Substitutions in a minibinder against an archaeal SCP2 domain

A tyrosine is the most distinctive residue of this site, offering both a ring to lean against and a hydroxyl for hydrogen bonding, with hydrophobic side chains and several lysines nearby. It belongs to an SCP2 domain-containing protein from Candidatus Thermoplasmatota, which was paired here with a 65-residue, three-helix minibinder. All structures and all effects of sequence changes were computed, and none was measured.

Target (possibly one domain of the full protein): MQYVREKLEEARRILAERPELAERLRKRPRKALIRVGEEELLLDTATLEELDSGEPDIVLETDEETFWSIVRGELDAGVAYLSGRVRVKASLADKVYFGKVLKTILEEKA

Starting binder: SEEEELRRELRRLMVEFIPLMARRGASPAAVEALRIALERGDEDAADVYFVSSFSSFLKRKRSSS

In the starting model, the binder's third helix supplied most of the interface. Its D44 and D47 hydrogen-bonded to that tyrosine, target Y81, its E43 and D47 formed salt bridges with target K95, and its F50, F54 and F57 met hydrophobic surface. The first helix lay along target L92, A93, V96 and K100, and the second along D76, G78, V79 and L82. Each variant was made from the best design so far, called the parent, and compared with it. Substitutions always refer to the binder.

The variant with I36→R and R40→A was predicted to bind the target more weakly. In the second helix, I36 had rested against target L82 and R40 had grazed it, whereas neither replacement kept a steady contact. Binder A33 also lost target G78 and V79. Uncovering this hydrophobic patch probably outweighed the contacts gained elsewhere, though the two substitutions could not be separated.

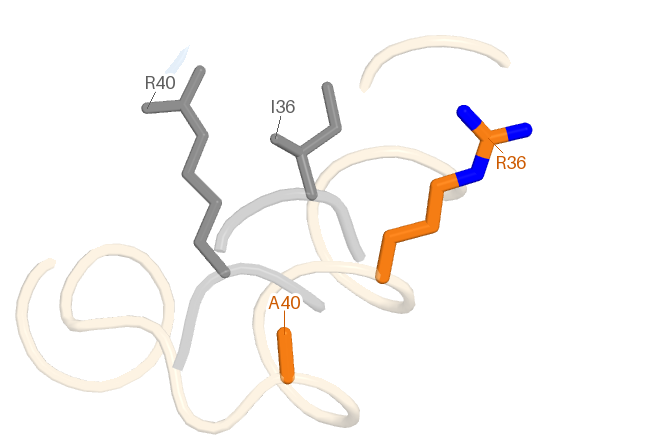
I36→R and R40→A, with the old binder laid onto the new pose and no target residue close enough to draw; close-ups show old side chains in gray, new ones in orange and target residues in blue. Only one of the repeated predictions is pictured each time, with dashes for its possible hydrogen bonds; the discussion ignores those that don't recur across predictions.

Following A46→Q and V51→Q, the binder was expected to hold the target less tightly. These small third-helix residues had touched target K95 and A77, respectively. The variant could not be placed with confidence, so its contacts were unknown, but larger, polar glutamines may have fitted poorly in such close quarters.

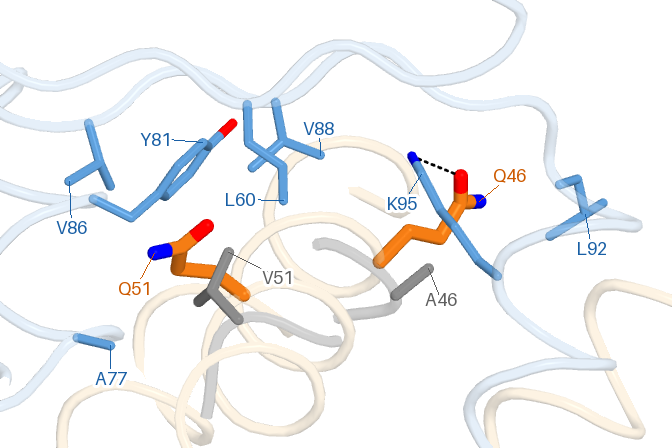
A46→Q and V51→Q among target A77, Y81, V86, L92 and K95.

With K61→D in place, predicted binding was about the same as the parent's. This residue in the binder's tail made no lasting contact as either lysine or aspartate, which probably explained why reversing its charge mattered so little.

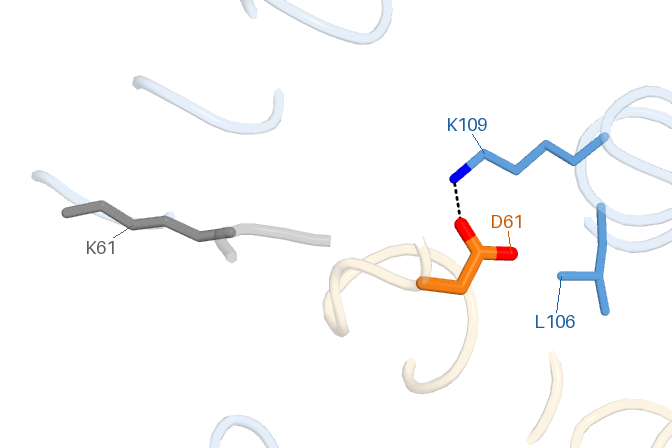
K61→D near target L106 and K109, with the old binder laid onto the new pose.

Modelled binding with L58→F and K59→I held steady. At the end of the third helix, F58 kept the leucine's backbone hydrogen bond to target Y3 and added packing with Y3, V4 and K7. Next door, K59 had lain against target I70 and V71, which I59 only brushed. A gain and a loss may have cancelled.

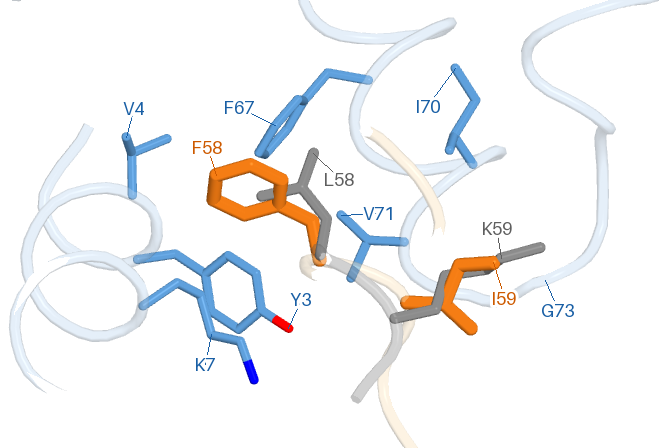
L58→F and K59→I with target Y3, V4, K7, I70 and V71.

The pair L13→N and A46→M was expected to weaken the complex. In the first helix, L13 had leaned on target K100, while asparagine made only glancing contact with V96, K100 and K103. M46 reached target L92 in place of the alanine's partner, K95. Either change could have been responsible, although this was another setback involving a larger residue at 46.

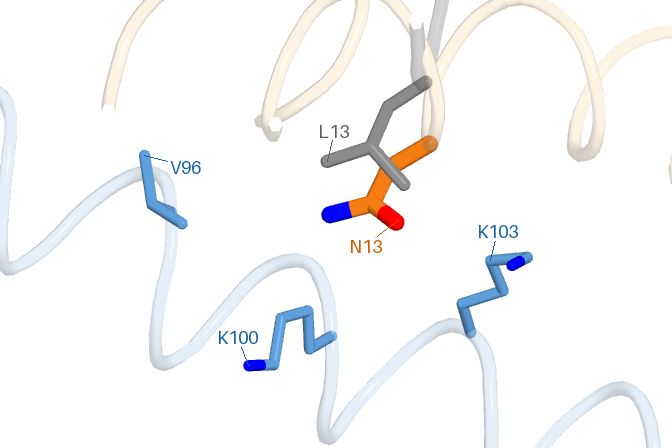
L13→N beside target V96, K100 and K103.

Carrying F57→Y, the binder was predicted to engage the target as before. The tyrosine kept the phenylalanine's contacts with target A11 and L102, added K7 and I105, and hydrogen-bonded to the backbone of K7 and A11. Binder R60 also gained a salt bridge to target E10. These extra contacts brought no evident benefit, so the parent stayed.

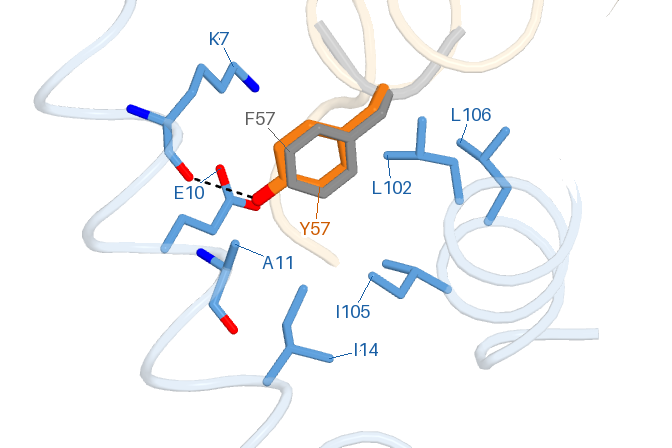
F57→Y among target K7, A11, L102 and I105.

All told, the variant with L13→W and D47→F bound far more weakly in the prediction, and no reliable pose emerged. L13 had touched target K100, and D47 had linked Y81 and K95 through a hydrogen bond and a salt bridge while also contacting V88. Phenylalanine can make neither polar interaction, which was a plausible cause, but the bulky tryptophan may have contributed too.

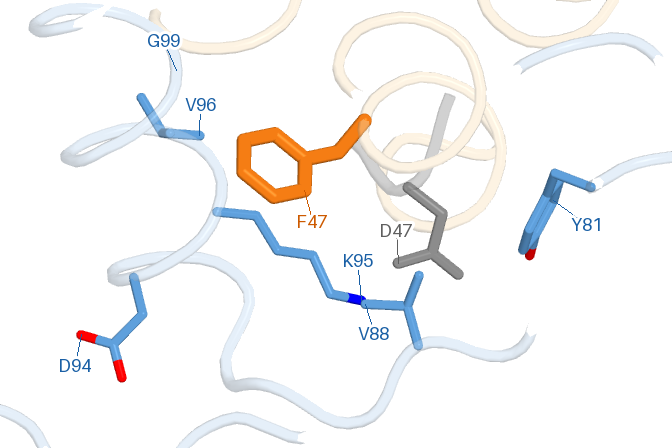
D47→F near target Y81, V88 and K95, with the variant laid onto the earlier design's pose.

After A29→L, the binder was expected to bind as tightly as the parent. Alanine and leucine both merely skimmed target V79, suggesting that this second-helix position was too peripheral for extra hydrophobic bulk to help.

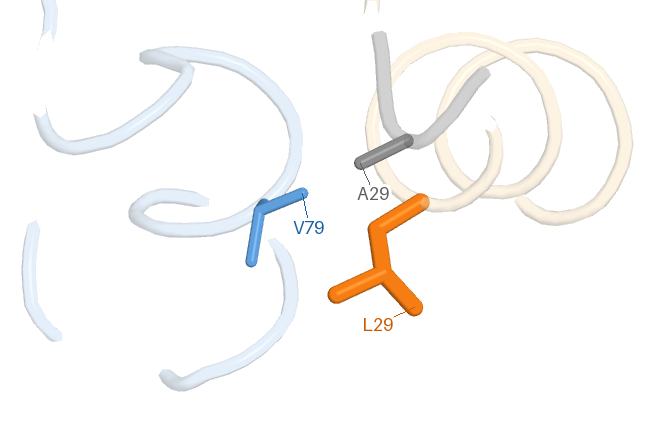
A29→L beside target V79.

With L6→I and F50→L in place, predicted binding was stronger than the parent's. In the first helix, I6 touched target L92 and A93 where leucine had touched A93 and V96. In the third, L50 kept target K95 and F98 but gave up the ring's contacts with I58, L60 and V88. Meanwhile binder V51 gained target V86, S53 hydrogen-bonded to K103, and F57 reached I105. A smaller residue at 50 may have let the helix settle better, though neither substitution was tested alone. Both were carried forward.

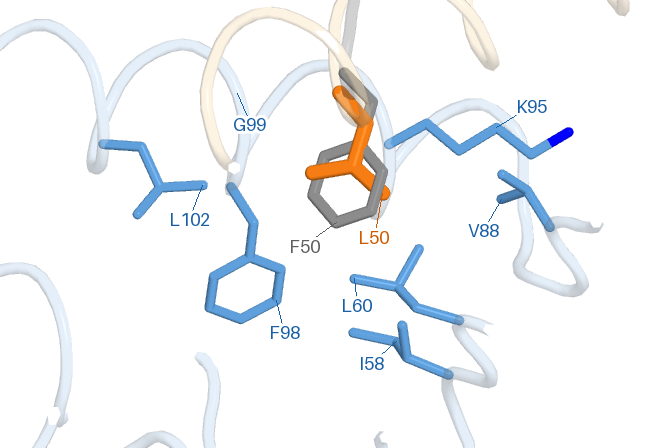
F50→L among target I58, L60, V88, K95 and F98.

Computed binding with V51→I was essentially unchanged. Isoleucine kept the valine's contacts with target A77 and V86 and added Y81, while binder S53 and F57 lost target G99 and L102, respectively. The position apparently tolerated a slightly larger hydrophobic residue without rewarding it.

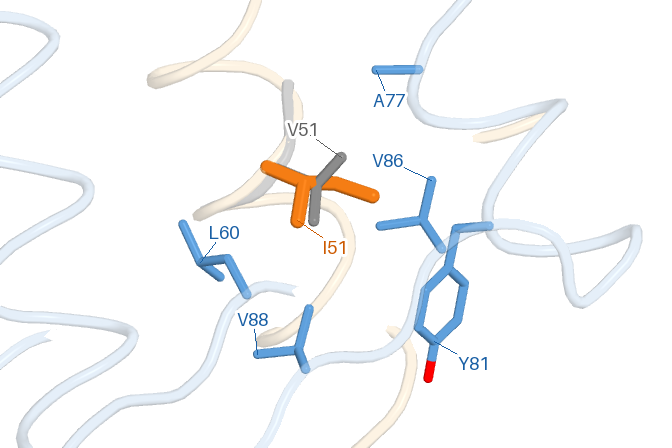
V51→I with target A77, Y81 and V86.

L13→G was expected to strengthen the complex. The leucine's contact with target K100 disappeared, and glycine scarcely touched K103. However, binder E9 now met target V96, and E16 formed a salt bridge with K103, despite also nearing the like-charged E107. Glycine usually destabilizes a helix, but here removing the side chain may have let its neighbours approach the target, which would fit the poorer results of the pairs containing asparagine or tryptophan. This became the parent.

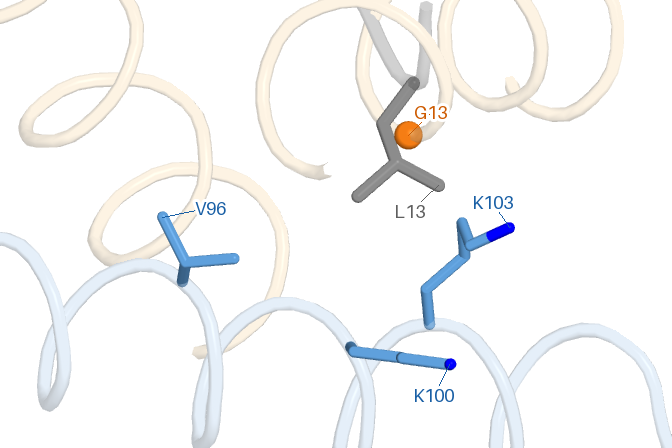
L13→G near target V96, K100 and K103.

Given M21→W and R24→V, the binder was predicted to bind much less readily. Position 21 had no steady target contact before or after. R24, late in the first helix, had hydrogen-bonded to the backbone of target L106, which a valine side chain cannot do. Losing that bond was the visible explanation, although the tryptophan could also have disturbed the binder's own packing.

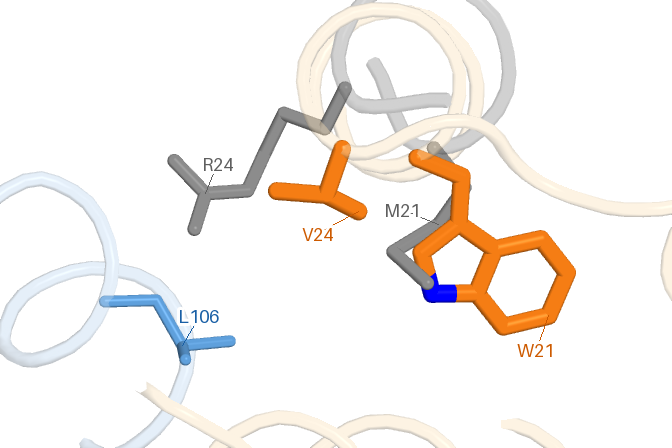
M21→W and R24→V with target L106.

Overall, the F54→I variant bound no differently in the model. The ring had sat against target I34, L60 and L102, whereas isoleucine only grazed the last two. New contacts from binder F57 to target L106 and from R60 to V71 may have compensated, but others were lost. The phenylalanine was retained.

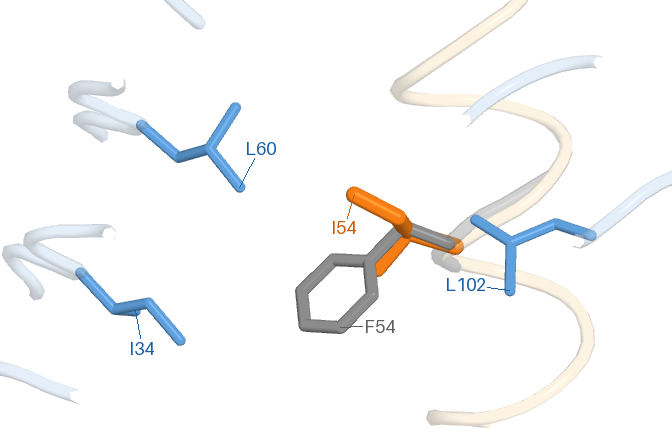
F54→I with target I34, L60 and L102.

Following V48→F and S53→V, the predicted grip on the target was looser. In the third helix, F48 met target G78 instead of the valine's partner, Y81, and binder A33 lost G78, as though the ring had displaced it. V53 kept target L102 and added K103 but lacked serine's hydroxyl. Crowding at 48 was one possible cause, and the change at 53 could not be excluded.

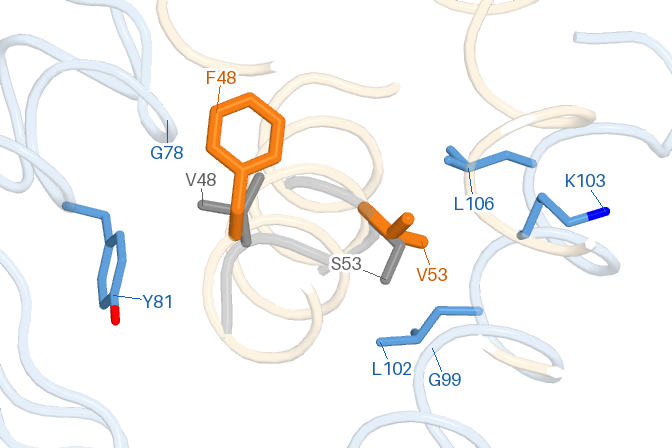
V48→F and S53→V among target G78, Y81, L102 and K103.

With L20→I in place, computed binding was weaker than the parent's. This first-helix residue kept target E107 and added K103, and contacts elsewhere were both gained and lost, so they did not clearly explain the result. Isoleucine branches close to the backbone and may have suited the helix less well.

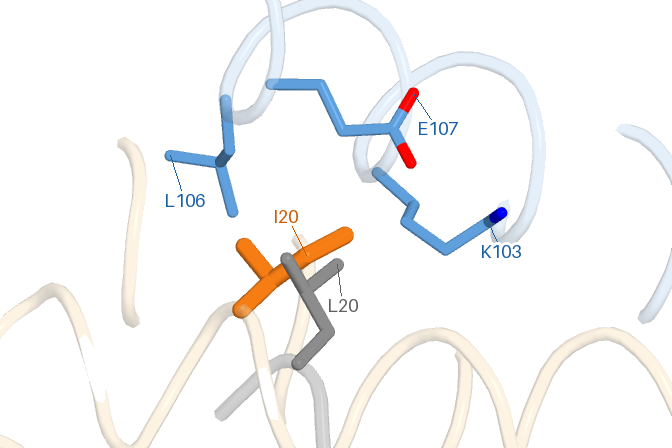
L20→I beside target K103, L106 and E107.

Predicted binding with E43→D and V48→I worsened. The glutamate had formed a salt bridge with target K95, which the shorter aspartate hardly reached. I48 kept target Y81 and added L82. The lost bridge was a likely cause, although both variants that enlarged position 48 fared worse, each alongside another substitution.

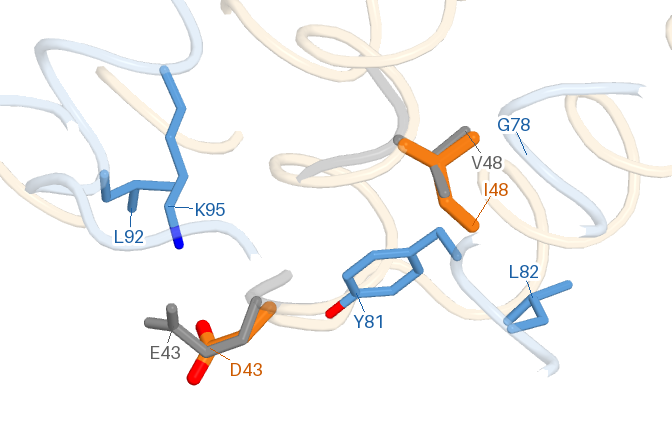
E43→D and V48→I with target Y81, L82 and K95.

S56→I was expected to leave the complex about as stable as before. Both side chains rested against target L106 near the end of the third helix, and backbone hydrogen bonds were reshuffled nearby. The more hydrophobic residue found no new partner and was not kept.

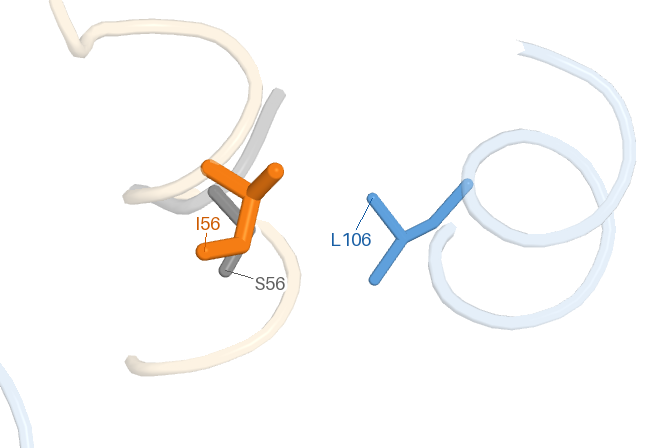
S56→I beside target L106.

Bearing F57→R, the binder was predicted to bind the target more readily. The ring's contacts with target A11, I14, L102 and I105 were lost, and the arginine lay near the like-charged K109, so the local contacts did not explain the gain. In the first helix, though, binder L20 gained target K103 and L106, and R24 gained a hydrogen bond to the backbone of K109. Removing the ring, which tyrosine had preserved, may have allowed that helix to engage more fully. This became the parent.

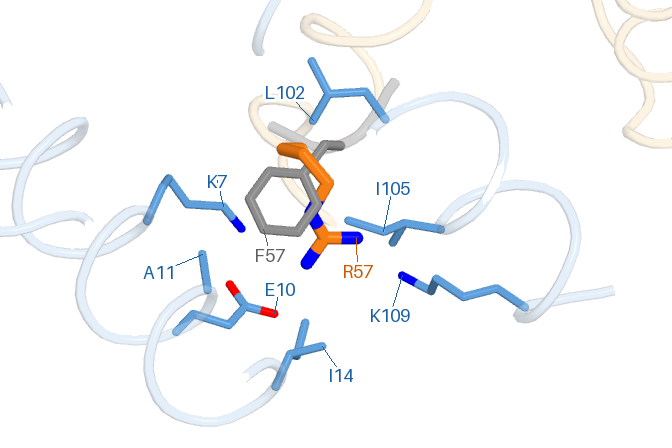
F57→R among target A11, I14, L102, I105 and K109.

The L50→I variant was predicted to bind far more weakly, with no dependable pose to inspect. Leucine had nestled against target K95 and F98. The two residues are isomers, and the larger phenylalanine had also been accommodated here, so the likely problem was shape: isoleucine alone of the three branches at its first side-chain carbon.

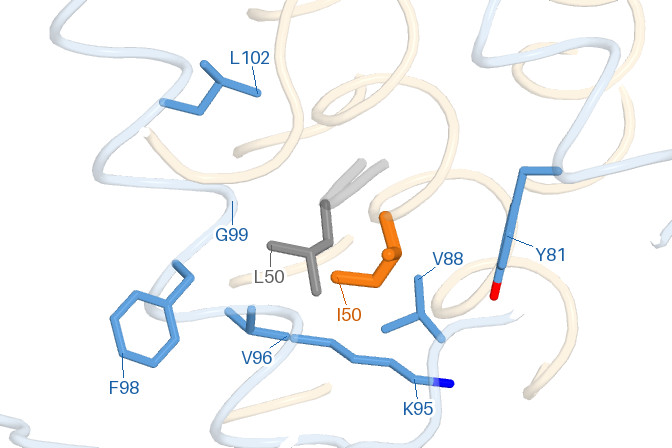
L50→I among target V88, K95, F98 and L102.

The best design overall carried L6→I, L13→G, F50→L and F57→R. It was predicted to bind far better than the starting binder, and its interface was modelled with confidence.

Final binder: SEEEEIRRELRRGMVEFIPLMARRGASPAAVEALRIALERGDEDAADVYLVSSFSSRLKRKRSSS

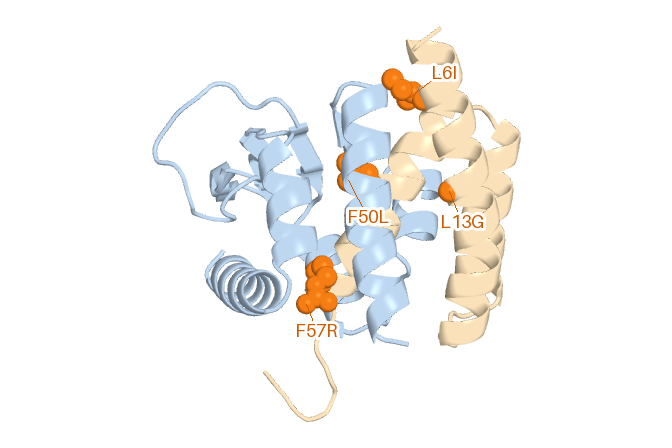
The final complex, with the target in pale blue, the binder in pale orange and the side chains that differ from the start as orange spheres.

The predictions favored a third helix that met target Y81 and K95 with acidic residues and the neighbouring hydrophobic surface with well-fitted aliphatic ones. That meant aspartates at binder 44 and 47, glutamate at 43, leucine at 50 against target K95 and F98, and valine or isoleucine at 51. In the first helix, they favored glycine at 13, glutamates at 9 and 16 facing target K100 and K103, leucine at 20, and arginine at 24 reaching the backbone around target L106 to K109. Isoleucines at binder 6 and 36 covered target L92 and L82, respectively, and arginine was preferred to an aromatic ring at 57.

The clearest things to avoid were isoleucine at binder 50 or 20. On the weaker evidence of paired substitutions, the predictions also disfavored enlarging 46 or 48, shortening E43, replacing D47 or R24 with hydrophobic residues, and uncovering target L82. Extra hydrophobic bulk at binder 29 or 56 brought no predicted gain, and throughout, fit appeared to matter more than how much of the target a single side chain touched.